The target was a DUF1398 domain-containing protein from a Chitinophagaceae bacterium.

Target sequence: MQKLTSQQVREAEIRSSGQPFASYIKNLHQLGVDRYEVSLANGERKFTYSINQELVIPGNSTVRRHCSDVFELSAVAAAIARNKEGLTDYGKFLDEIAHAGVHTYTADVAGKQVIYNGKKVSEVYAEPIPSMDNE

Starting minibinder: GEYDENTIVVRVYKKDGKWIMHITEFGEEYEIEVKSREAAIKAIKNPNGPLFFGFTVIAEIEPE

Co-folded model of the target and the binder:
């Protein structure tokens, strides 16, 4: 009843398949998700809901993406722009931002932004998520 | 199970007049109703999207 399940997340993903990212965020918001963090290395996703409860969906246990130790903010922004234009699929997008020094990203569902983090605490770049009013 | 932890098995079939995606992953299995057989196929055929990214997908799809 109060616990978020991996099934609920998969239902939200399937329901938003082929739609803009904002549609997935709207579905997660309806489930009570506050944010989720993605590890670029293996794709692990950690969802925070109901203030500070967590659901972890495992990443790939044997395949690891290399993430650069050099955070290049302009390269991160350019990779996001290419993906928003439809020039990259999700896998290529992750490769590009990992090469640009991103180690994790946080989709701030409540705050309507995505926060891209490098290896160091000071290495942060944030992009707004478009409005969800029309869903 | 018969597959490693990096494999997601998806079965698509019609049950009680509805199209179902049965997903097996991480030691769990569950059924999700989908709008159509075509919707299930689209979700499966996009393995580089967020749904199943980074995993091997084995799909068994019931014919129309």
């Amino acid at each position: 009843m109060q616990k978020l399940t991996s099934q609920q997340v998969r239902e939200a993903e399937i329901r938003s398949s082929g739609q803009p990212f904002a549609s997935y965020i709207k579905n997660l918001h309806q489930l009570g998700v506050d944010r989720y963090e993605v590890s670029l290395a293996n794709g692990e996703r950690k969802f925070t809901y109901s203030i500070n409860q967590e659901l972890v969906i495992p990443g790939n246990s044997t395949v690891r993406r290399h993430c650069s130790d050099v955070f290049e903010l302009s390269a991160v922004a350019a990779a996001i722009a290419r993906n928003k234009e439809g020039l990259t699929d999700y896998g290529k997008f992750l490769d590009e931002i990992a090469h640009a020094g991103v180690h994790t990203y946080t989709a701030d569902v409540a705050g309507k932004q995505v926060i891209y983090n490098g290896k160091k605490v000071s290495e942060v770049y944030a992009e707004p998520i478009p409005s969800m009013d029309n869903e | 199970g018969e597959y490693d932890e990096n494999t997601i098995v998806v079965r698509v079939y019609k049950k009680d007049g509805k199209w179902i995606m049965h997903i097996t992953e991480f030691g769990e299995e569950y059924e999700i109703e989908v709008k159509s057989r075509e919707a299930a196929i689209k979700a499966i055929k996009n393995p580089n999207g967020p749904l199943f990214f980074g995993f091997t997908v084995i799909a068994e799809i019931e014919p129309e």

All structures and binding effects described here were computed rather than measured, so however plausible, they remain predictions.

## Mutant 1: Phe53Pro + Gly54Asp + Glu64Gln

In a binder loop, Phe53 lay against target Arg65, Tyr90, Gly91 and Leu94, and the Gly54 backbone hydrogen-bonded to target Asn60. Binder Glu64 had no lasting contact. The mutant outperformed the start in silico and became the working design. Pro53 retained only Tyr90, Asp54 added a salt bridge to Arg65, and Gln64 stayed free. The bridge may have helped, but no replacement was tested alone.

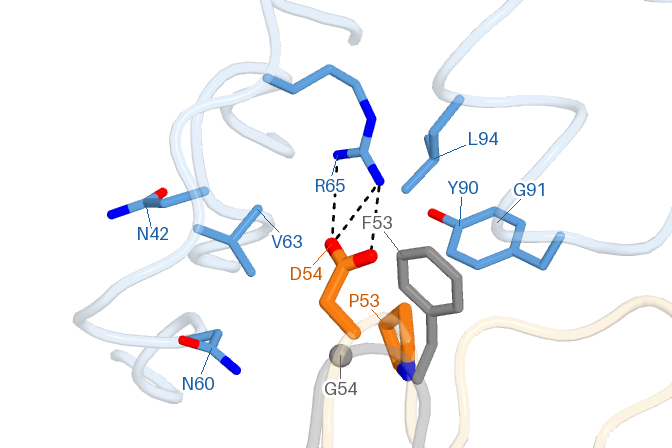
Phe53Pro + Gly54Asp near target Asn60, Arg65 and Tyr90, with old side chains gray, new ones orange and target residues blue. Only one of the repeated predictions is pictured each time, with dashes for its possible hydrogen bonds; a bond that most other predictions lack is treated as absent in the text.

## Mutant 2: Glu25Ser + Tyr30Phe + Glu31Gln

On the binder's second and third strands, Glu25 formed a salt bridge with target Arg10, Tyr30 leaned on target Gln7 and Arg10, and the Glu31 backbone bonded to Gln7. In silico, this combination underperformed badly. Phe30 and Gln31 preserved their predecessors' contacts, but Ser25 only grazed Arg10, making the lost bridge the likeliest cause.

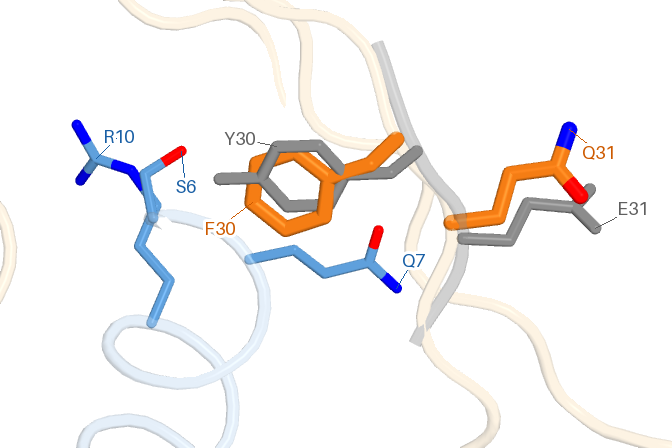
Tyr30Phe + Glu31Gln beside target Ser6, Gln7 and Arg10.

## Mutant 3: Gly49Asn

Binder loop residue Gly49 only brushed target Tyr90. Asparagine outperformed it in silico and was kept. Asn49 itself hardly reached target Tyr24, but the backbones of binder Lys42 and Pro47 gained hydrogen bonds to target Ser17 and Tyr90, respectively. The benefit may have come indirectly, through the loop's shape.

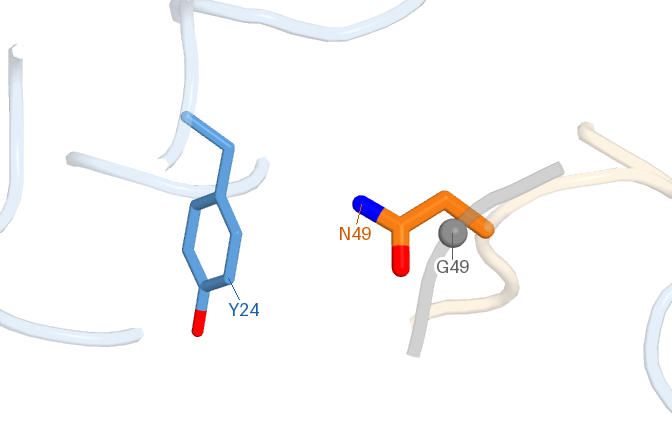
Gly49Asn with target Tyr24.

## Mutant 4: Phe26Val

Phe26, in the turn after the binder's second strand, rested on target Pro58. The mutant underperformed the working design by a wide margin in silico. Val26 found no stable partner. Aromatic rings stack well on proline, and valine was probably too short to reach it.

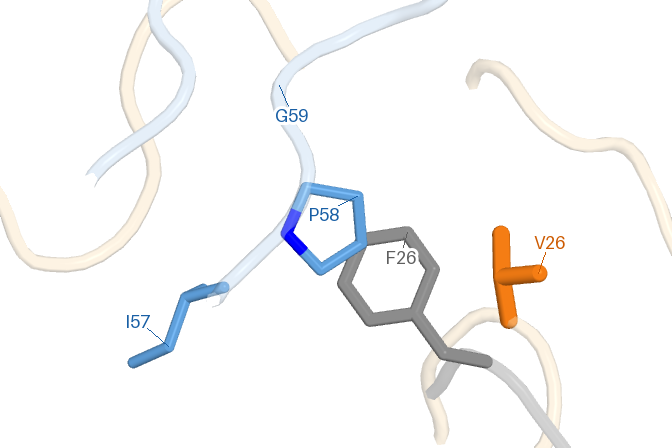
Phe26Val opposite target Ile57, Pro58 and Gly59.

## Mutant 5: Ile32His

From the binder's third strand, Ile32 nestled among Gln7, Arg10, Glu11 and Ile14 on a target helix. Histidine underperformed severely in silico. It kept all those neighbors and added a hydrogen bond to Glu11, so the contacts did not explain the result. Partly burying a polar ring may have been costly.

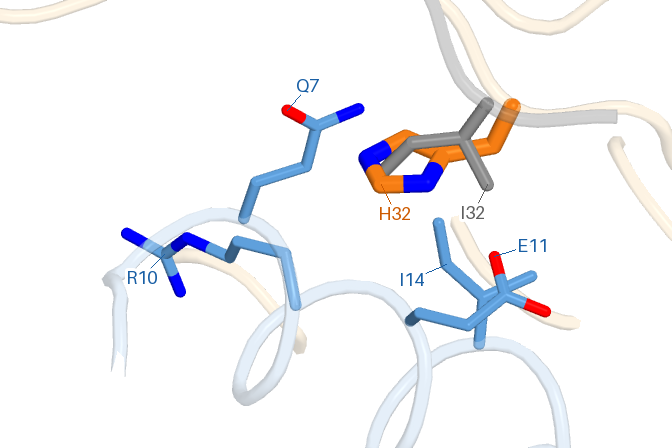
Ile32His among target Gln7, Arg10, Glu11 and Ile14.

## Mutant 6: Phe26Glu

This replacement put a charge where the binder's Phe26 ring met target Pro58. The resulting mutant underperformed in silico. Unlike valine, Glu26 still reached the proline, which fitted the milder loss, though its flexible chain was presumably a poor substitute for an aromatic face.

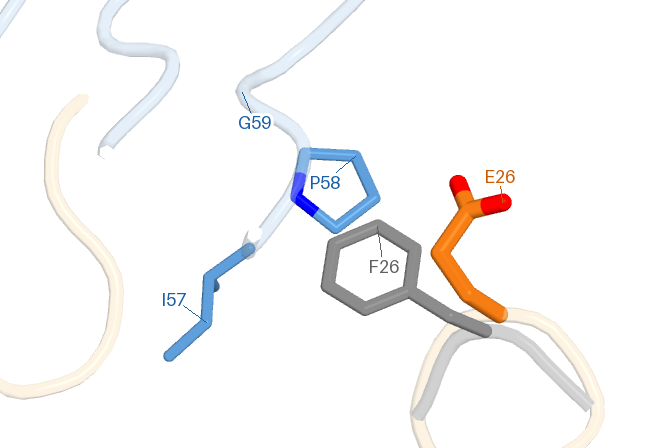
Phe26Glu next to target Ile57, Pro58 and Gly59.

## Mutant 7: Met21Asn

Met21, on the binder's second strand, touched target Ile14. With asparagine there, the design underperformed in silico. The contact persisted, but an amide likely made a poor partner for isoleucine, and asparagine generally suits strands less well.

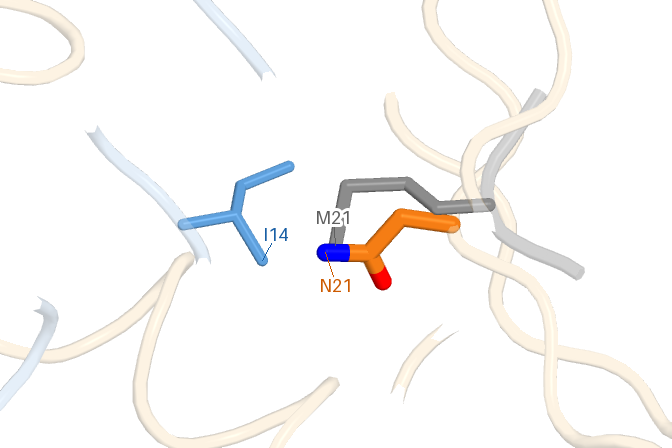
Met21Asn beside target Ile14.

## Mutant 8: Glu5Gln + Glu28Asp + Phe55Arg

In the binder's loops, Glu5 hydrogen-bonded to target Ser61, and Phe55 covered target Gly59 and Asn60. Glu28, on its third strand, skimmed target Ser6. Together the replacements underperformed in silico. Gln5 and Asp28 disengaged, while Arg55 traded packing for hydrogen bonds to the target backbone at Pro58 and Gly59. Any of these changes could have been responsible.

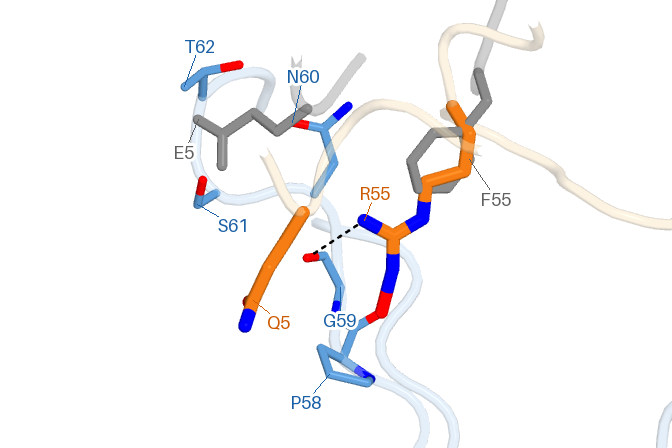
Phe55Arg + Glu5Gln along the target stretch from Pro58 to Thr62.

## Mutant 9: Leu51Val

Binder loop residue Leu51 sat against target Glu13 and Ile14, its backbone bonded to target Arg10. Valine underperformed leucine in silico. The same partners remained, leaving no obvious explanation, although the shorter side chain may have filled the space less snugly.

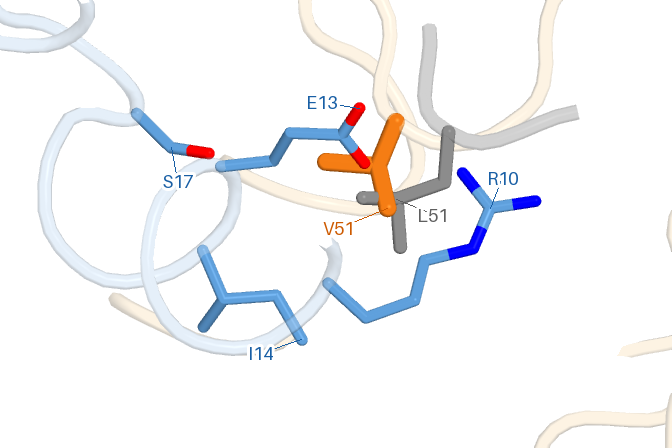
Leu51Val with target Arg10, Glu13, Ile14 and Ser17.

## Mutant 10: Glu25Lys + Phe26Tyr + Pro50Asn

Binder Glu25 paired with target Arg10, while its loop residues Phe26 and Pro50 met target Pro58 and Tyr90, respectively. This mutant greatly underperformed in silico. It could not be placed reliably on the target, so its contacts were unknown. Repulsion between Lys25 and Arg10 was plausible, but inseparable from the other replacements.

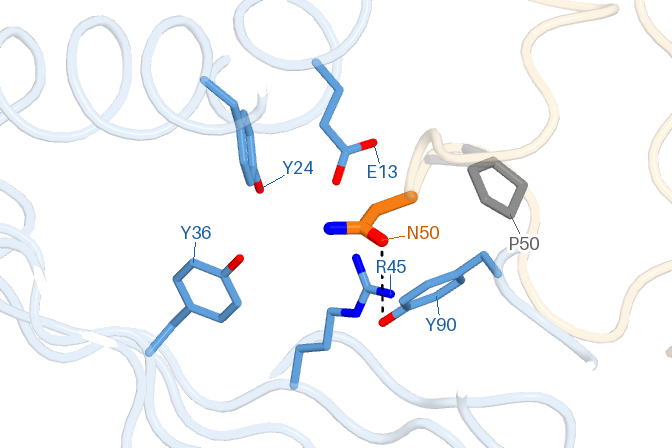
Pro50Asn with target Glu13, Tyr24, Tyr36, Arg45 and Tyr90.

## Mutant 11: Leu51Ala

Here the binder leucine facing target Glu13 and Ile14 was trimmed to a methyl group. In silico the mutant underperformed. Ala51 made only glancing contact with target Arg10, Glu13 and Arg45, and its backbone bond was gone. Like valine, it suggested that this site needed leucine's reach.

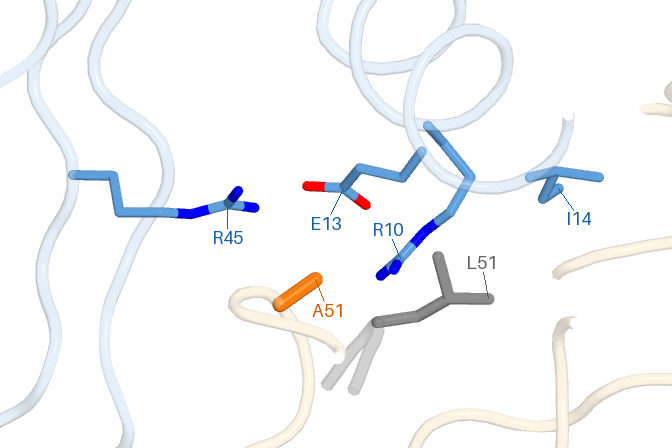
Leu51Ala near target Arg10, Glu13, Ile14 and Arg45.

## Mutant 12: Lys42Tyr

Lys42, on the binder's helix, bonded to target Ser17 through its backbone. The mutant roughly matched the working design in silico and was not kept. Tyr42 lay against target Ser17 and Gly18, perhaps making up in packing for the lost bond.

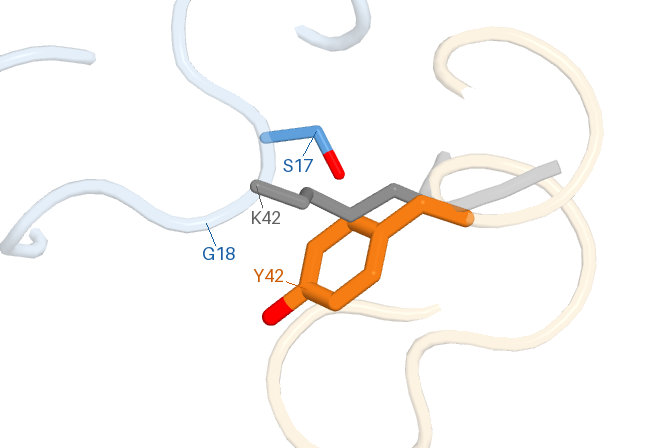
Lys42Tyr beside target Ser17 and Gly18.

## Mutant 13: Glu25Asn + Phe52Trp + Asp54Pro

Binder Glu25 and Phe52 both engaged target Arg10, and binder Asp54 contacted target Asn60, Val63 and Arg65. The combination underperformed drastically in silico and gave no trustworthy binding geometry. It removed the acids that paired with Arg10 and Arg65, and proline could have distorted the loop, but the individual effects were unresolved.

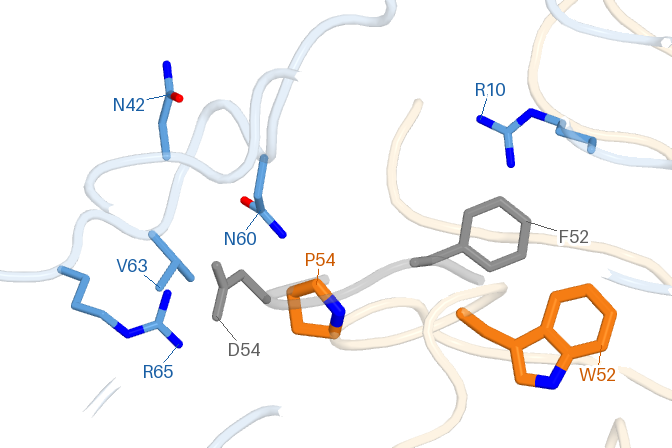
Asp54Pro + Phe52Trp with target Arg10, Asn60, Val63 and Arg65.

## Mutant 14: Asp54Phe

In the binder loop, Asp54 held the salt bridge to target Arg65, touched Val63 and bonded through its backbone to Asn60. Phenylalanine outperformed it in silico and entered the working design. Phe54 kept the backbone bond and settled against target Asn42, Gly43 and Leu94. Covering that patch was apparently worth more than the charge pair.

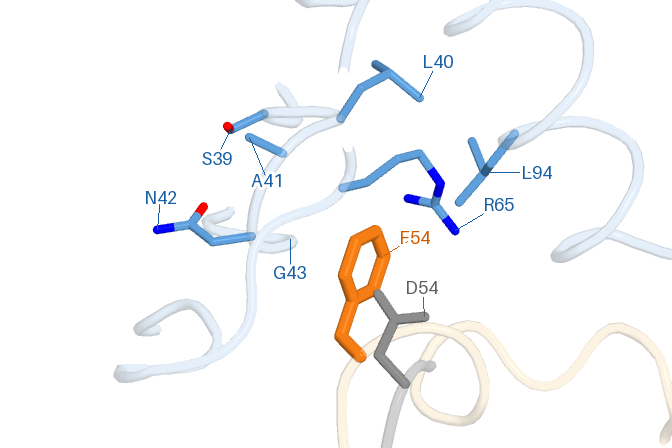
Asp54Phe among target Leu40, Asn42, Gly43, Arg65 and Leu94.

## Mutant 15: Met21Thr

The binder's strand residue Met21 still leaned on target Ile14. This mutant outperformed the working design in silico and replaced it. Thr21 held the contact, and binder Ile32 regained its own with Ile14, lost in the previous step. Unlike asparagine, threonine offers a methyl group and favors strands, which may explain their opposite outcomes.

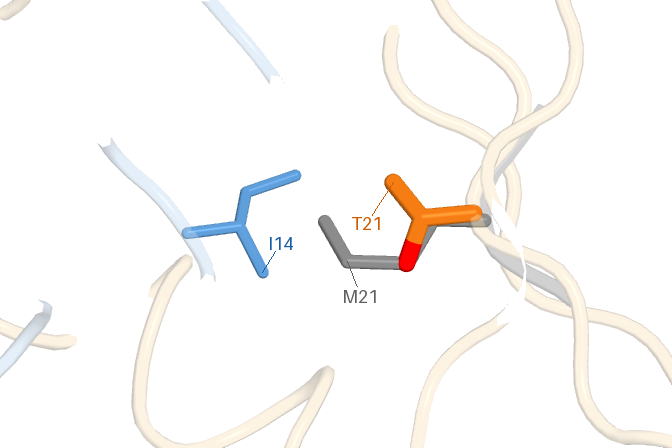
Met21Thr beside target Ile14.

## Mutant 16: Pro53Glu + Phe54Asp + Pro63Lys

Binder Pro53 now rested on target Tyr90, Gly91 and Leu94, and neighboring Phe54 on target Leu40, Asn42, Gly43 and Leu94. Pro63, in the binder's tail, had no regular partner. In silico, the mutant underperformed heavily. Glu53 lost Leu94, Asp54 returned to Arg65, and Lys63 remained unengaged. Undoing Asp54Phe probably contributed, and losing proline's rigidity may have added to the cost.

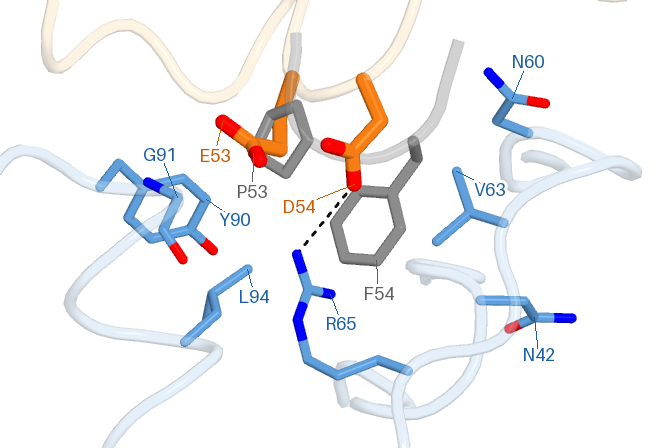
Phe54Asp + Pro53Glu near target Asn42, Arg65, Tyr90 and Leu94.

## The resulting design and the target's preferences

Mutant 15 was the best overall and far outperformed the start in silico. It carried Met21Thr + Gly49Asn + Phe53Pro + Gly54Phe + Glu64Gln, and its interface was predicted with confidence.

Final sequence: GEYDENTIVVRVYKKDGKWITHITEFGEEYEIEVKSREAAIKAIKNPNNPLFPFFTVIAEIEPQ

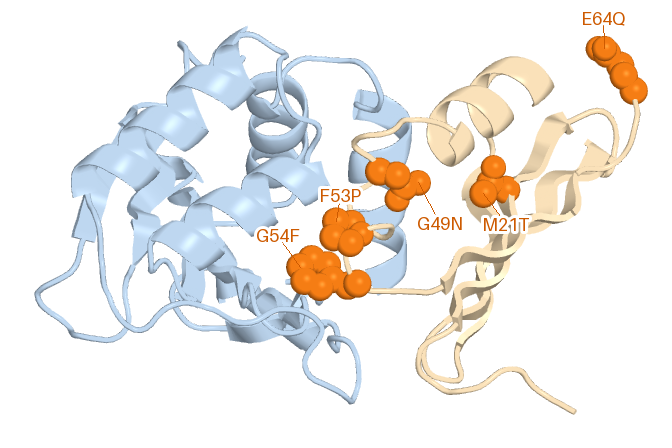
The final complex, with the target pale blue, the binder pale orange and side chains that differ from the start as orange spheres.

Along the target helix from Gln7 to Ile14, the predictions favored an acid at binder position 25 to pair with Arg10, although that position only ever changed alongside others. Around it they favored nonpolar contact from binder Ile32, a full-length Leu51 and the methyl-bearing Thr21, with Tyr30 lying alongside. On the target's Pro58 to Ser61 loop, they favored an aromatic ring at binder position 26, supported less certainly by Phe55 and by hydrogen bonds from Glu5 and Asn6. Near target Tyr90 and Leu94, they preferred a binder loop carrying Asn49, Pro53 and Phe54, though the proline was never tested alone.

The predictions disfavored shortening binder residues 26 or 51, introducing Asn21, Glu26 or His32, and every combination that removed Glu25. An added hydrogen bond or salt bridge was no dependable substitute for a well-fitted nonpolar side chain.